# Swapping residues in a nanobody against an integrase DNA-binding domain

The target is an integrase DNA-binding domain-containing protein from Morganellaceae.

Target, numbered sequentially: MAITDSWLRSTNGKPQEKMVTKSDRDGLSVRVTPKGKIIFQLRYRWNGKGDRIDIGTYPVTSLKDTRDSVTFYRGELEQHRNPKIVKRVRKEFALRAVTVETLIRE

Starting nanobody, also numbered sequentially: QVQLQESGGGLVQPGGSLRLSCAASGSISYIISMGWYRQTPGNQRELVATITSYGITDYADSLKGRFTISRENAENTVYLQMNSLKPEDTAIYYCKYFFFDGLGNTAPYWGQGTQVTVSS

Backbone model:
């Protein structure tokens, strides 16, 4: 059964004896730190090897936002693009856009 | 800085139709999903519909068949066609974008809201 908003609300900020991991469909997993911090991750396979990326932290990143991210990255996998590289490229595009704007302002 | 502008709300009789639009402007690297939520006084915002960059839609079960979400890729605009409106659809409707921001991080952004009132 999948991760729910009810479970996230009741778990957020609650002390844990140790790191807890809960899996969901499509490679989504949730890690809960001993202090109750909830971290969303996507697990996937690339060229036969497992890998993962961080999606975000509850509640700033909602469960719905997280599922939309998973859907996005799964679509990228179907197009033979590695989620880890896709995430890095998006950051590099953002940084390049800022650099061009700065140069133009002279 | 990203800004969202909703339009198309208003007063309509039961059985009527409205079309909401939401346009986004500002530093957006890539839009992951766009959507609409609604809220009545004293209640939490509830999902109405979302559409992803790949065109995958998600609707609240009770609204499926009456509401249709669509998007215009070239203009960063999302639409909500609302048909067969009922008094219980009265709410403030908020658009929401979830996207890679100008720093390469993912972030949600919300519009200011537009009132929809269904009254006979």
């Amino acid at each position: 059964m999948a991760i729910t908003d009810s479970w996230l609300r009741s778990t957020n900020g609650k002390p844990q004896e140790k790191m807890v991991t809960k899996s969901d469909r499509d490679g989504l997993s949730v890690r809960v730190t001993p202090k109750g911090k909830i971290i969303f991750q996507l697990r996937y396979r690339w060229n036969g090897k497992g890998d993962r990326i961080d999606i975000g932290t509850y509640p700033v990143t909602s469960l719905k936002d997280t599922r939309d991210s998973v859907t996005f990255y799964r679509g990228e996998l179907e197009q033979h693009r590695n989620p880890k590289i896709v995430k890095r490229v998006r950051k590099e595009f953002a940084l390049r856009a800022v650099t061009v704007e700065t140069l133009i302002r002279e | 800085q990203v800004q969202l502008q909703e339009s198309g709300g208003g007063l309509v009789q039961p059985g009527g139709s409205l079309r909401l639009s939401c346009a986004a402007s500002g530093s957006i690297s890539y839009i992951i999903s766009m959507g609409w939520y609604r809220q009545t006084p004293g209640n939490q915002r509830e999902l109405v519909a979302t559409i992803t960059s790949y065109g995958i839609t998600d609707y609240a079960d009770s609204l499926k068949g009456r509401f249709t979400i669509s998007r215009e890729n070239a203009e960063n605009t999302v639409y909500l066609q609302m048909n067969s409106l009922k008094p219980e659809d009265t709410a403030i409707y908020y658009c929401k974008y979830f996207f890679f921001d100008g720093l390469g991080n993912t972030a949600p952004y919300w519009g200011q809201g537009t009132q929809v009132t269904v009254s006979s």

All structures and binding outcomes here are computed, and none has been checked by experiment.

## Mutant 1

The binder's Tyr30 rests against target Phe72 and Arg90, and its Asp58 forms a salt bridge with target Lys64. Should histidine in place of Tyr30, with arginine in place of Asp58, be avoided?

Prediction: Yes, binding drops. No reliable pose emerges. Arginine may repel target Lys64, though either swap could be responsible.

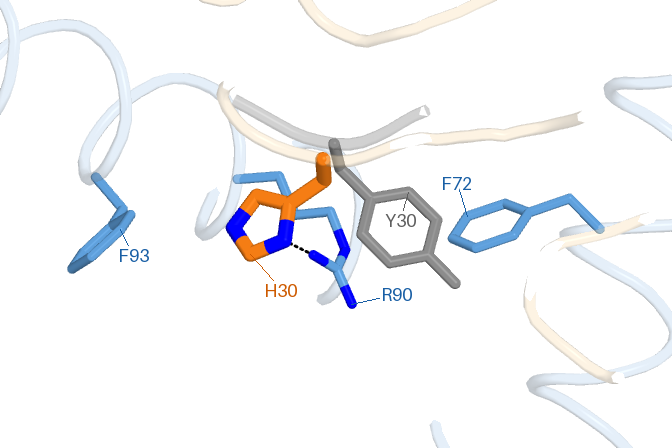
Histidine in place of Tyr30 near Phe72, Arg90 and Phe93, with the old side chain gray, the new one orange and target residues blue. These views use one predicted model apiece and draw its polar contacts as dashes; the text follows the consensus of the predictions, so the two can differ.

## Mutant 2

Binder Ile32 touches target Asp68 and Phe72, while binder Tyr54 touches Phe72 and Gly75 and hydrogen-bonds to Glu76. Does phenylalanine in place of Ile32, with asparagine in place of Tyr54, compromise binding?

Prediction: Yes, it does. The pose becomes uncertain, possibly because phenylalanine crowds the target helix.

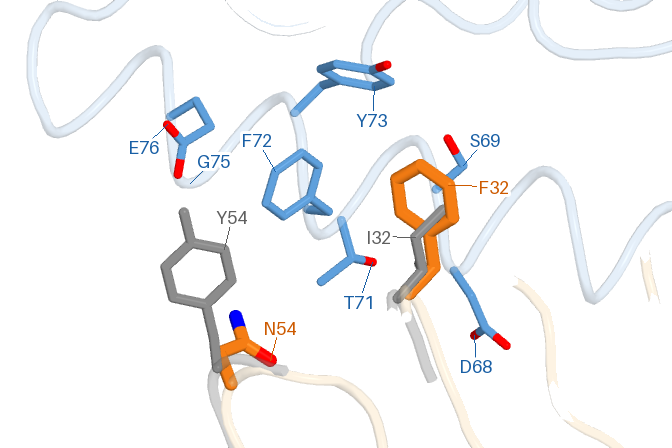
Phenylalanine in place of Ile32 and asparagine in place of Tyr54, near target Asp68, Phe72 and Glu76.

## Mutant 3

Binder Tyr30 lies against target Phe72 and Arg90, and binder Ser33 hydrogen-bonds to Asp68. Any binding penalty from threonine in place of Tyr30 and leucine in place of Ser33?

Prediction: Yes, a large one. The model finds no convincing pose. Leucine cannot replace serine's hydrogen bond, and threonine may be too short.

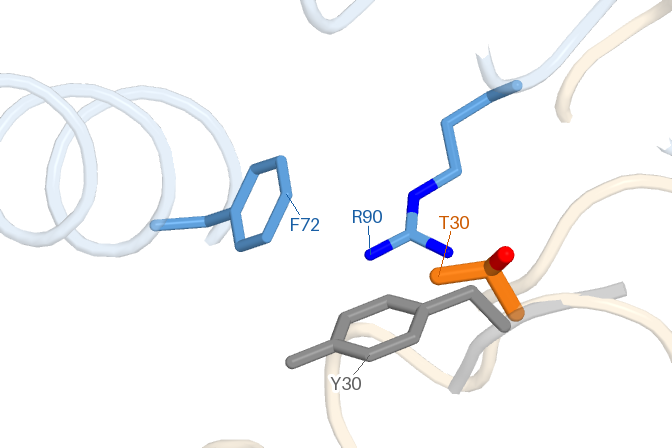
Threonine in place of Tyr30, overlaid on the earlier pose beside target Phe72 and Arg90.

## Mutant 4

Binder Ser53 only grazes target Phe72, which Tyr30 packs against. Does lysine in place of Tyr30, with alanine in place of Ser53, improve binding?

Prediction: Yes, and this becomes the running best. Lys30 keeps the contact with target Phe72 but leaves Arg90, which now hydrogen-bonds to binder Ser29. Ala53 still only grazes Phe72. The new bond may help, but neither swap is tested alone.

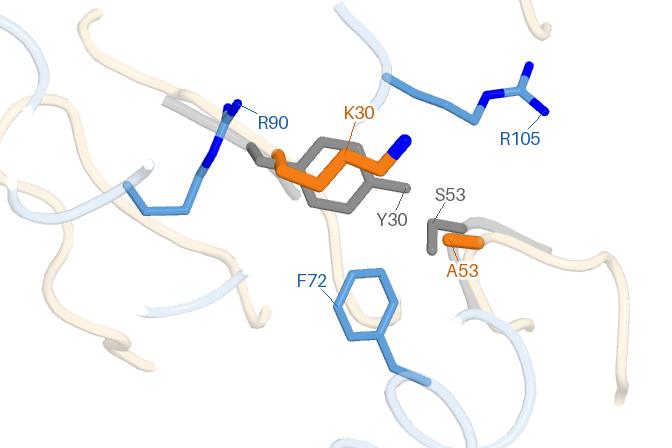
Lysine in place of Tyr30 and alanine in place of Ser53, near target Phe72 and Arg90.

## Mutant 5

In the binder's CDR3 loop, Phe98 contacts target Asp65, and Gly104 brushes Arg90 and Lys91. Would tyrosine in place of Phe98, with leucine in place of Gly104, outcompete the running best?

Prediction: No, it would plausibly lose badly. No dependable pose results. Both swaps add bulk, and losing glycine may also strain the loop.

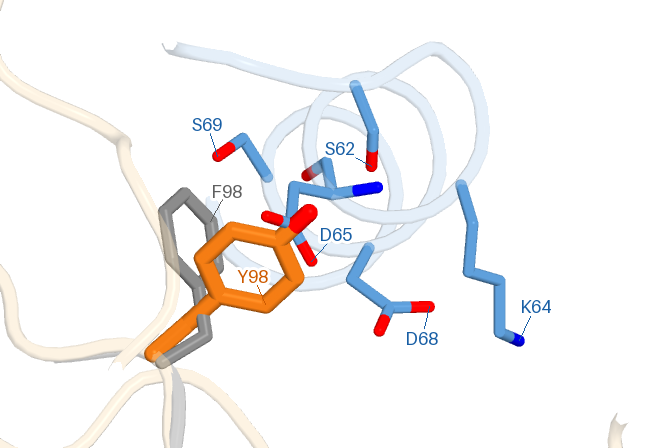
Tyrosine in place of Phe98, overlaid on the earlier pose near target Lys64, Asp65 and Asp68.

## Mutant 6

Binder Lys30 touches target Phe72, and binder Phe98 touches Asp65. Does arginine in place of Lys30, with leucine in place of Phe98, make the binder stick better?

Prediction: Yes, much better, and this becomes the running best. Arg30 packs against target Phe72 and Arg90 and forms a salt bridge with Glu76, despite the like charges of Arg81 and Arg90 nearby. Leu98 touches both Asp65 and Asp68.

Binder Ser29 loses its hydrogen bond, but Asn105 gains contact with target Gly56, and Thr106 bonds backbone to backbone with target Ile55. Arginine's reach and a resettled CDR3 may both contribute.

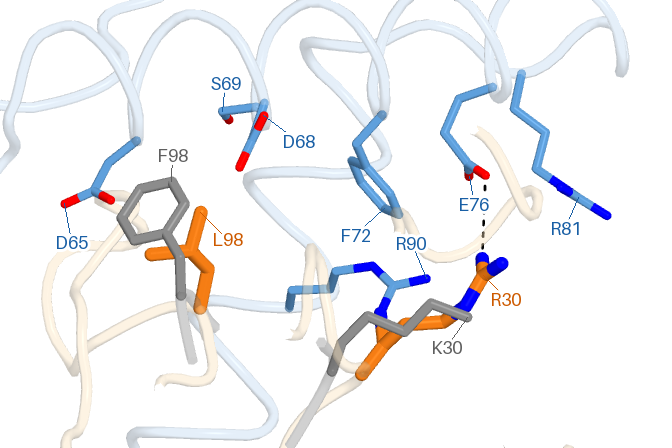
Arginine in place of Lys30 and leucine in place of Phe98, near target Asp65, Asp68, Phe72 and Glu76.

## Mutant 7

Binder Leu103 skims target Lys87 and Lys91, while Asn105 sits against the target strand at Ile55 and Gly56. Should tryptophan in place of Leu103, with serine in place of Asn105, be avoided?

Prediction: Yes, binding drops sharply. Tryptophan gains no contact, and the shorter serine hardly reaches the strand, which may explain the loss.

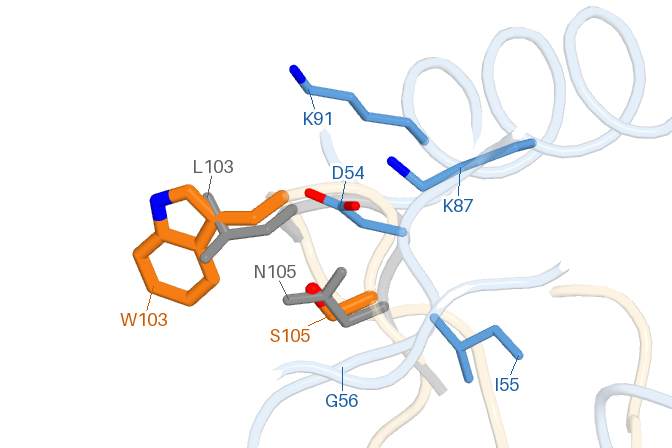
Tryptophan in place of Leu103 and serine in place of Asn105, near target Ile55, Gly56, Lys87 and Lys91.

## Mutant 8

Binder Tyr54 now covers target Phe72, Gly75, Glu76 and Gln79, hydrogen-bonding to Glu76 and Arg81. Binder Gly102 lightly touches Lys91, Ala94 and Leu95. Does lysine in place of Tyr54, with threonine in place of Gly102, compromise binding?

Prediction: No, it roughly matches the running best, which stays. Lys54 makes only faint contact, while Thr102 packs against target Ala94 and Leu95, perhaps compensating.

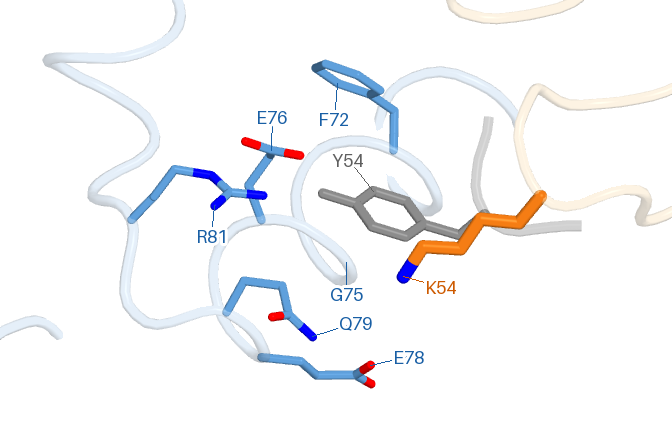
Lysine in place of Tyr54, near target Gly75, Glu76, Glu78 and Arg81.

## Mutant 9

Binder Gly104 grazes target Lys87 and Lys91, and Asn105 meets Ile55 and Gly56. Any binding penalty from aspartate in place of both Gly104 and Asn105?

Prediction: Yes, a heavy one. Neither forms a salt bridge. Asp105 retains only target Gly56, and binder Thr106 loses its hydrogen bond to target Ser69. Adjacent negative charges may distort the loop.

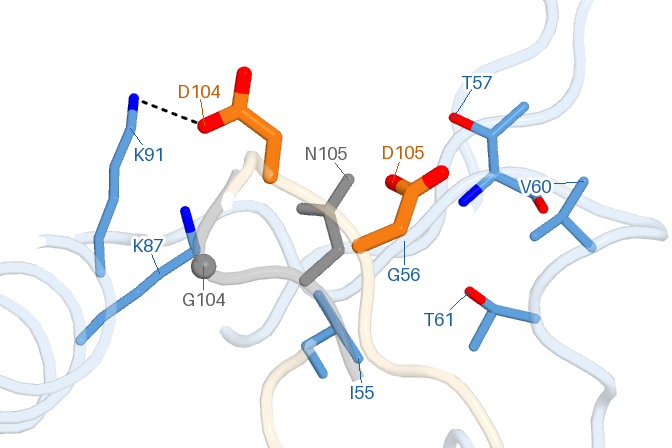
Aspartate in place of Gly104 and Asn105, near target Ile55, Gly56 and Lys87.

## Mutant 10

Binder Ile28 brushes target Phe93, while Thr106 hydrogen-bonds to Ile55, Thr61 and Ser69. Does valine in place of Ile28, with isoleucine in place of Thr106, improve binding?

Prediction: No, it makes binding much worse. Val28 has no stable contact, and Ile106 loses all those bonds. A bulkier side chain without a hydroxyl probably suits this polar spot poorly.

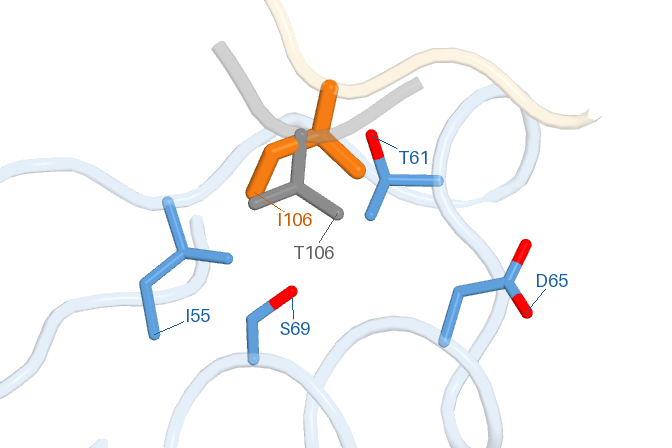
Isoleucine in place of Thr106, near target Ile55, Thr61 and Ser69.

## Mutant 11

Binder Gly102 skims the target helix around Ala94, and Thr106 bonds to Ile55, Thr61 and Ser69. Would aspartate in place of Gly102, with asparagine in place of Thr106, outcompete the running best?

Prediction: No, it would plausibly lose. Asp102 touches target Ala94, but Asn106 keeps only the bond to Ser69. Polarity alone seems insufficient to hold the backbone in position.

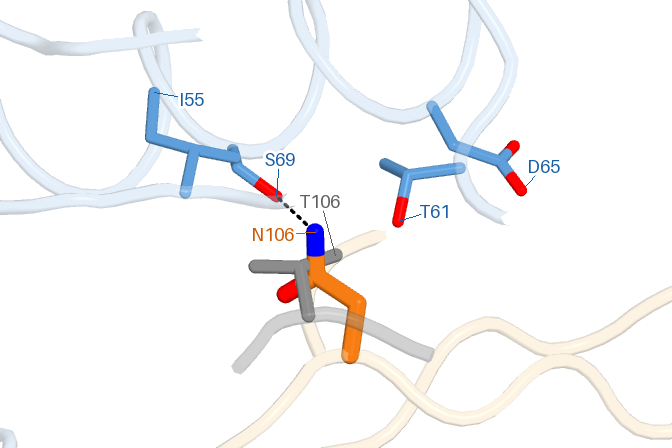
Asparagine in place of Thr106, near target Ile55, Thr61 and Ser69.

## Mutant 12

Binder Tyr54 bonds to target Glu76 and Arg81, and Thr106 to Ile55, Thr61 and Ser69. Does methionine in place of Tyr54, with aspartate in place of Thr106, make the binder stick better?

Prediction: No, binding gets far worse. Asp106 keeps those bonds and adds one to target Tyr73, while Met54 loses steady contact. Tyrosine's loss may go uncompensated here, or burying aspartate's charge may be costly.

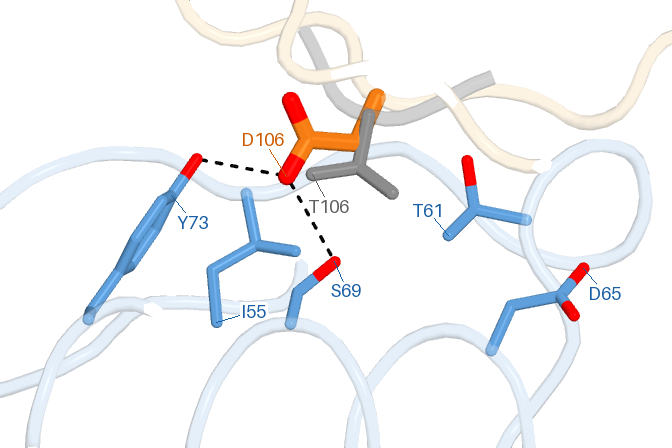
Aspartate in place of Thr106, near target Ile55, Thr61, Ser69 and Tyr73.

## Mutant 13

Binder Asp101 grazes target Ala94, and Leu103 grazes Lys87 and Lys91. Should asparagine in place of Asp101, with proline in place of Leu103, be avoided?

Prediction: Yes, binding falls steeply. No trustworthy pose remains. Such faint contacts don't explain this, though proline may bend the loop unfavorably.

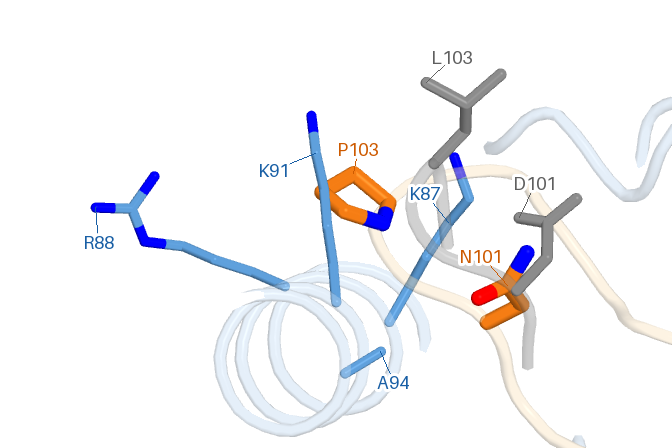
Asparagine in place of Asp101 and proline in place of Leu103, overlaid on the earlier pose near target Lys87, Lys91 and Ala94.

## Mutant 14

Binder Arg30 pairs with target Glu76, and Leu98 touches Asp65 and Asp68. Does tyrosine in place of Arg30, with phenylalanine in place of Leu98, compromise binding?

Prediction: Yes, severely. These starting residues still touch target Phe72, Arg90 and Asp65, but the salt bridge and position 98's contact with Asp68 disappear. This supports arginine and leucine as a pair without separating their roles.

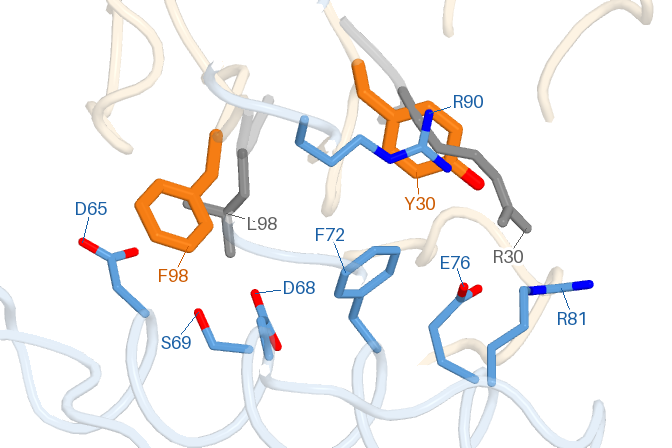
Tyrosine in place of Arg30 and phenylalanine in place of Leu98, near target Asp65, Asp68, Phe72 and Glu76.

## Mutant 15

Binder Asn105 lies along target Ile55 and Gly56, and Thr106 both touches and bonds to Thr61 and Ser69. Any binding penalty from threonine in place of Asn105 and serine in place of Thr106?

Prediction: Yes, a large one. Thr105 preserves the strand contacts, but Ser106 keeps only the bond to target Ser69. Threonine's methyl group may help seat position 106.

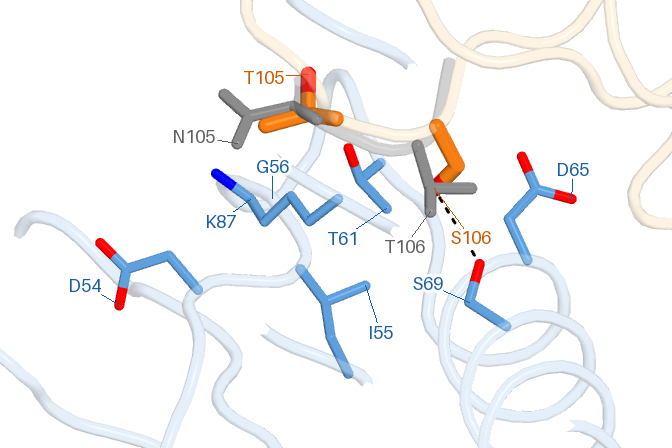
Threonine in place of Asn105 and serine in place of Thr106, near target Ile55, Gly56, Thr61 and Ser69.

## Mutant 16

Binder Ile56 rests on target Thr71, and Pro108 brushes Val60 and Asp65. Does glutamine in place of Ile56, with asparagine in place of Pro108, improve binding?

Prediction: No, it makes binding much worse. Gln56 still touches target Thr71 and Asn108 bonds to Asp65, but binder Thr106 loses its backbone bond to target Ile55. Proline may have been bracing CDR3.

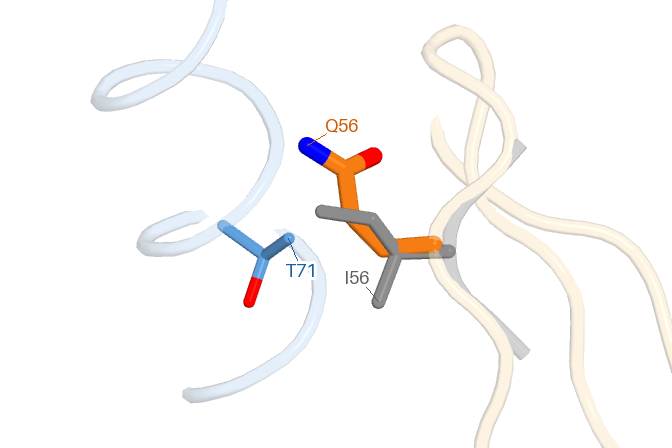
Glutamine in place of Ile56, beside target Thr71.

## What this target wants

Mutant 6 is the overall best, predicted to bind far better than the start. It carries arginine in place of Tyr30, alanine in place of Ser53 and leucine in place of Phe98.

Final sequence: QVQLQESGGGLVQPGGSLRLSCAASGSISRIISMGWYRQTPGNQRELVATITAYGITDYADSLKGRFTISRENAENTVYLQMNSLKPEDTAIYYCKYLFFDGLGNTAPYWGQGTQVTVSS

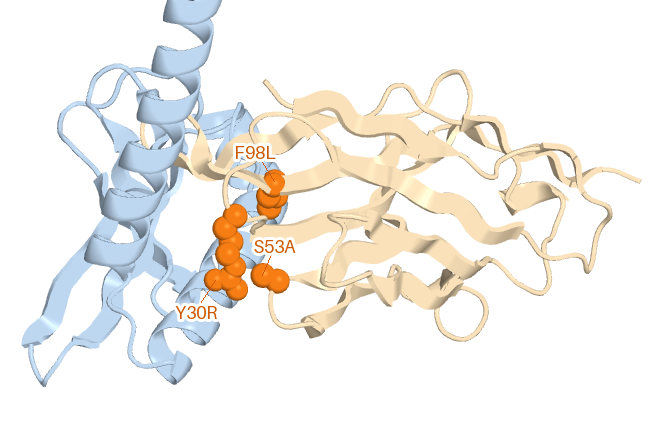
The whole final complex, with the target pale blue, the binder pale orange and the changed side chains as orange spheres.

The predictions favor a binder that follows the target helix from Lys64 to Gln79. At binder position 30 they favor arginine, long enough to cover target Phe72 and pair with Glu76, together with a compact leucine at 98. Binder Ile32 and Phe100 add hydrophobic packing around Phe72. Binder Asp58, Lys96 and Ser33 supply charged or polar partners for target Lys64, Asp65 and Asp68, respectively. Binder Tyr54 makes broad contact, although one mutant loses it without predicted cost.

In CDR3, the predictions favor Asn105 against the target strand and Thr106, with both its hydroxyl and methyl, beside target Thr61 and Ser69. They disfavor replacing either, reversing the charge at binder position 58, or disturbing Gly104 and Pro108, which may shape the loop. Because the swaps come in pairs, each single-position preference remains an inference.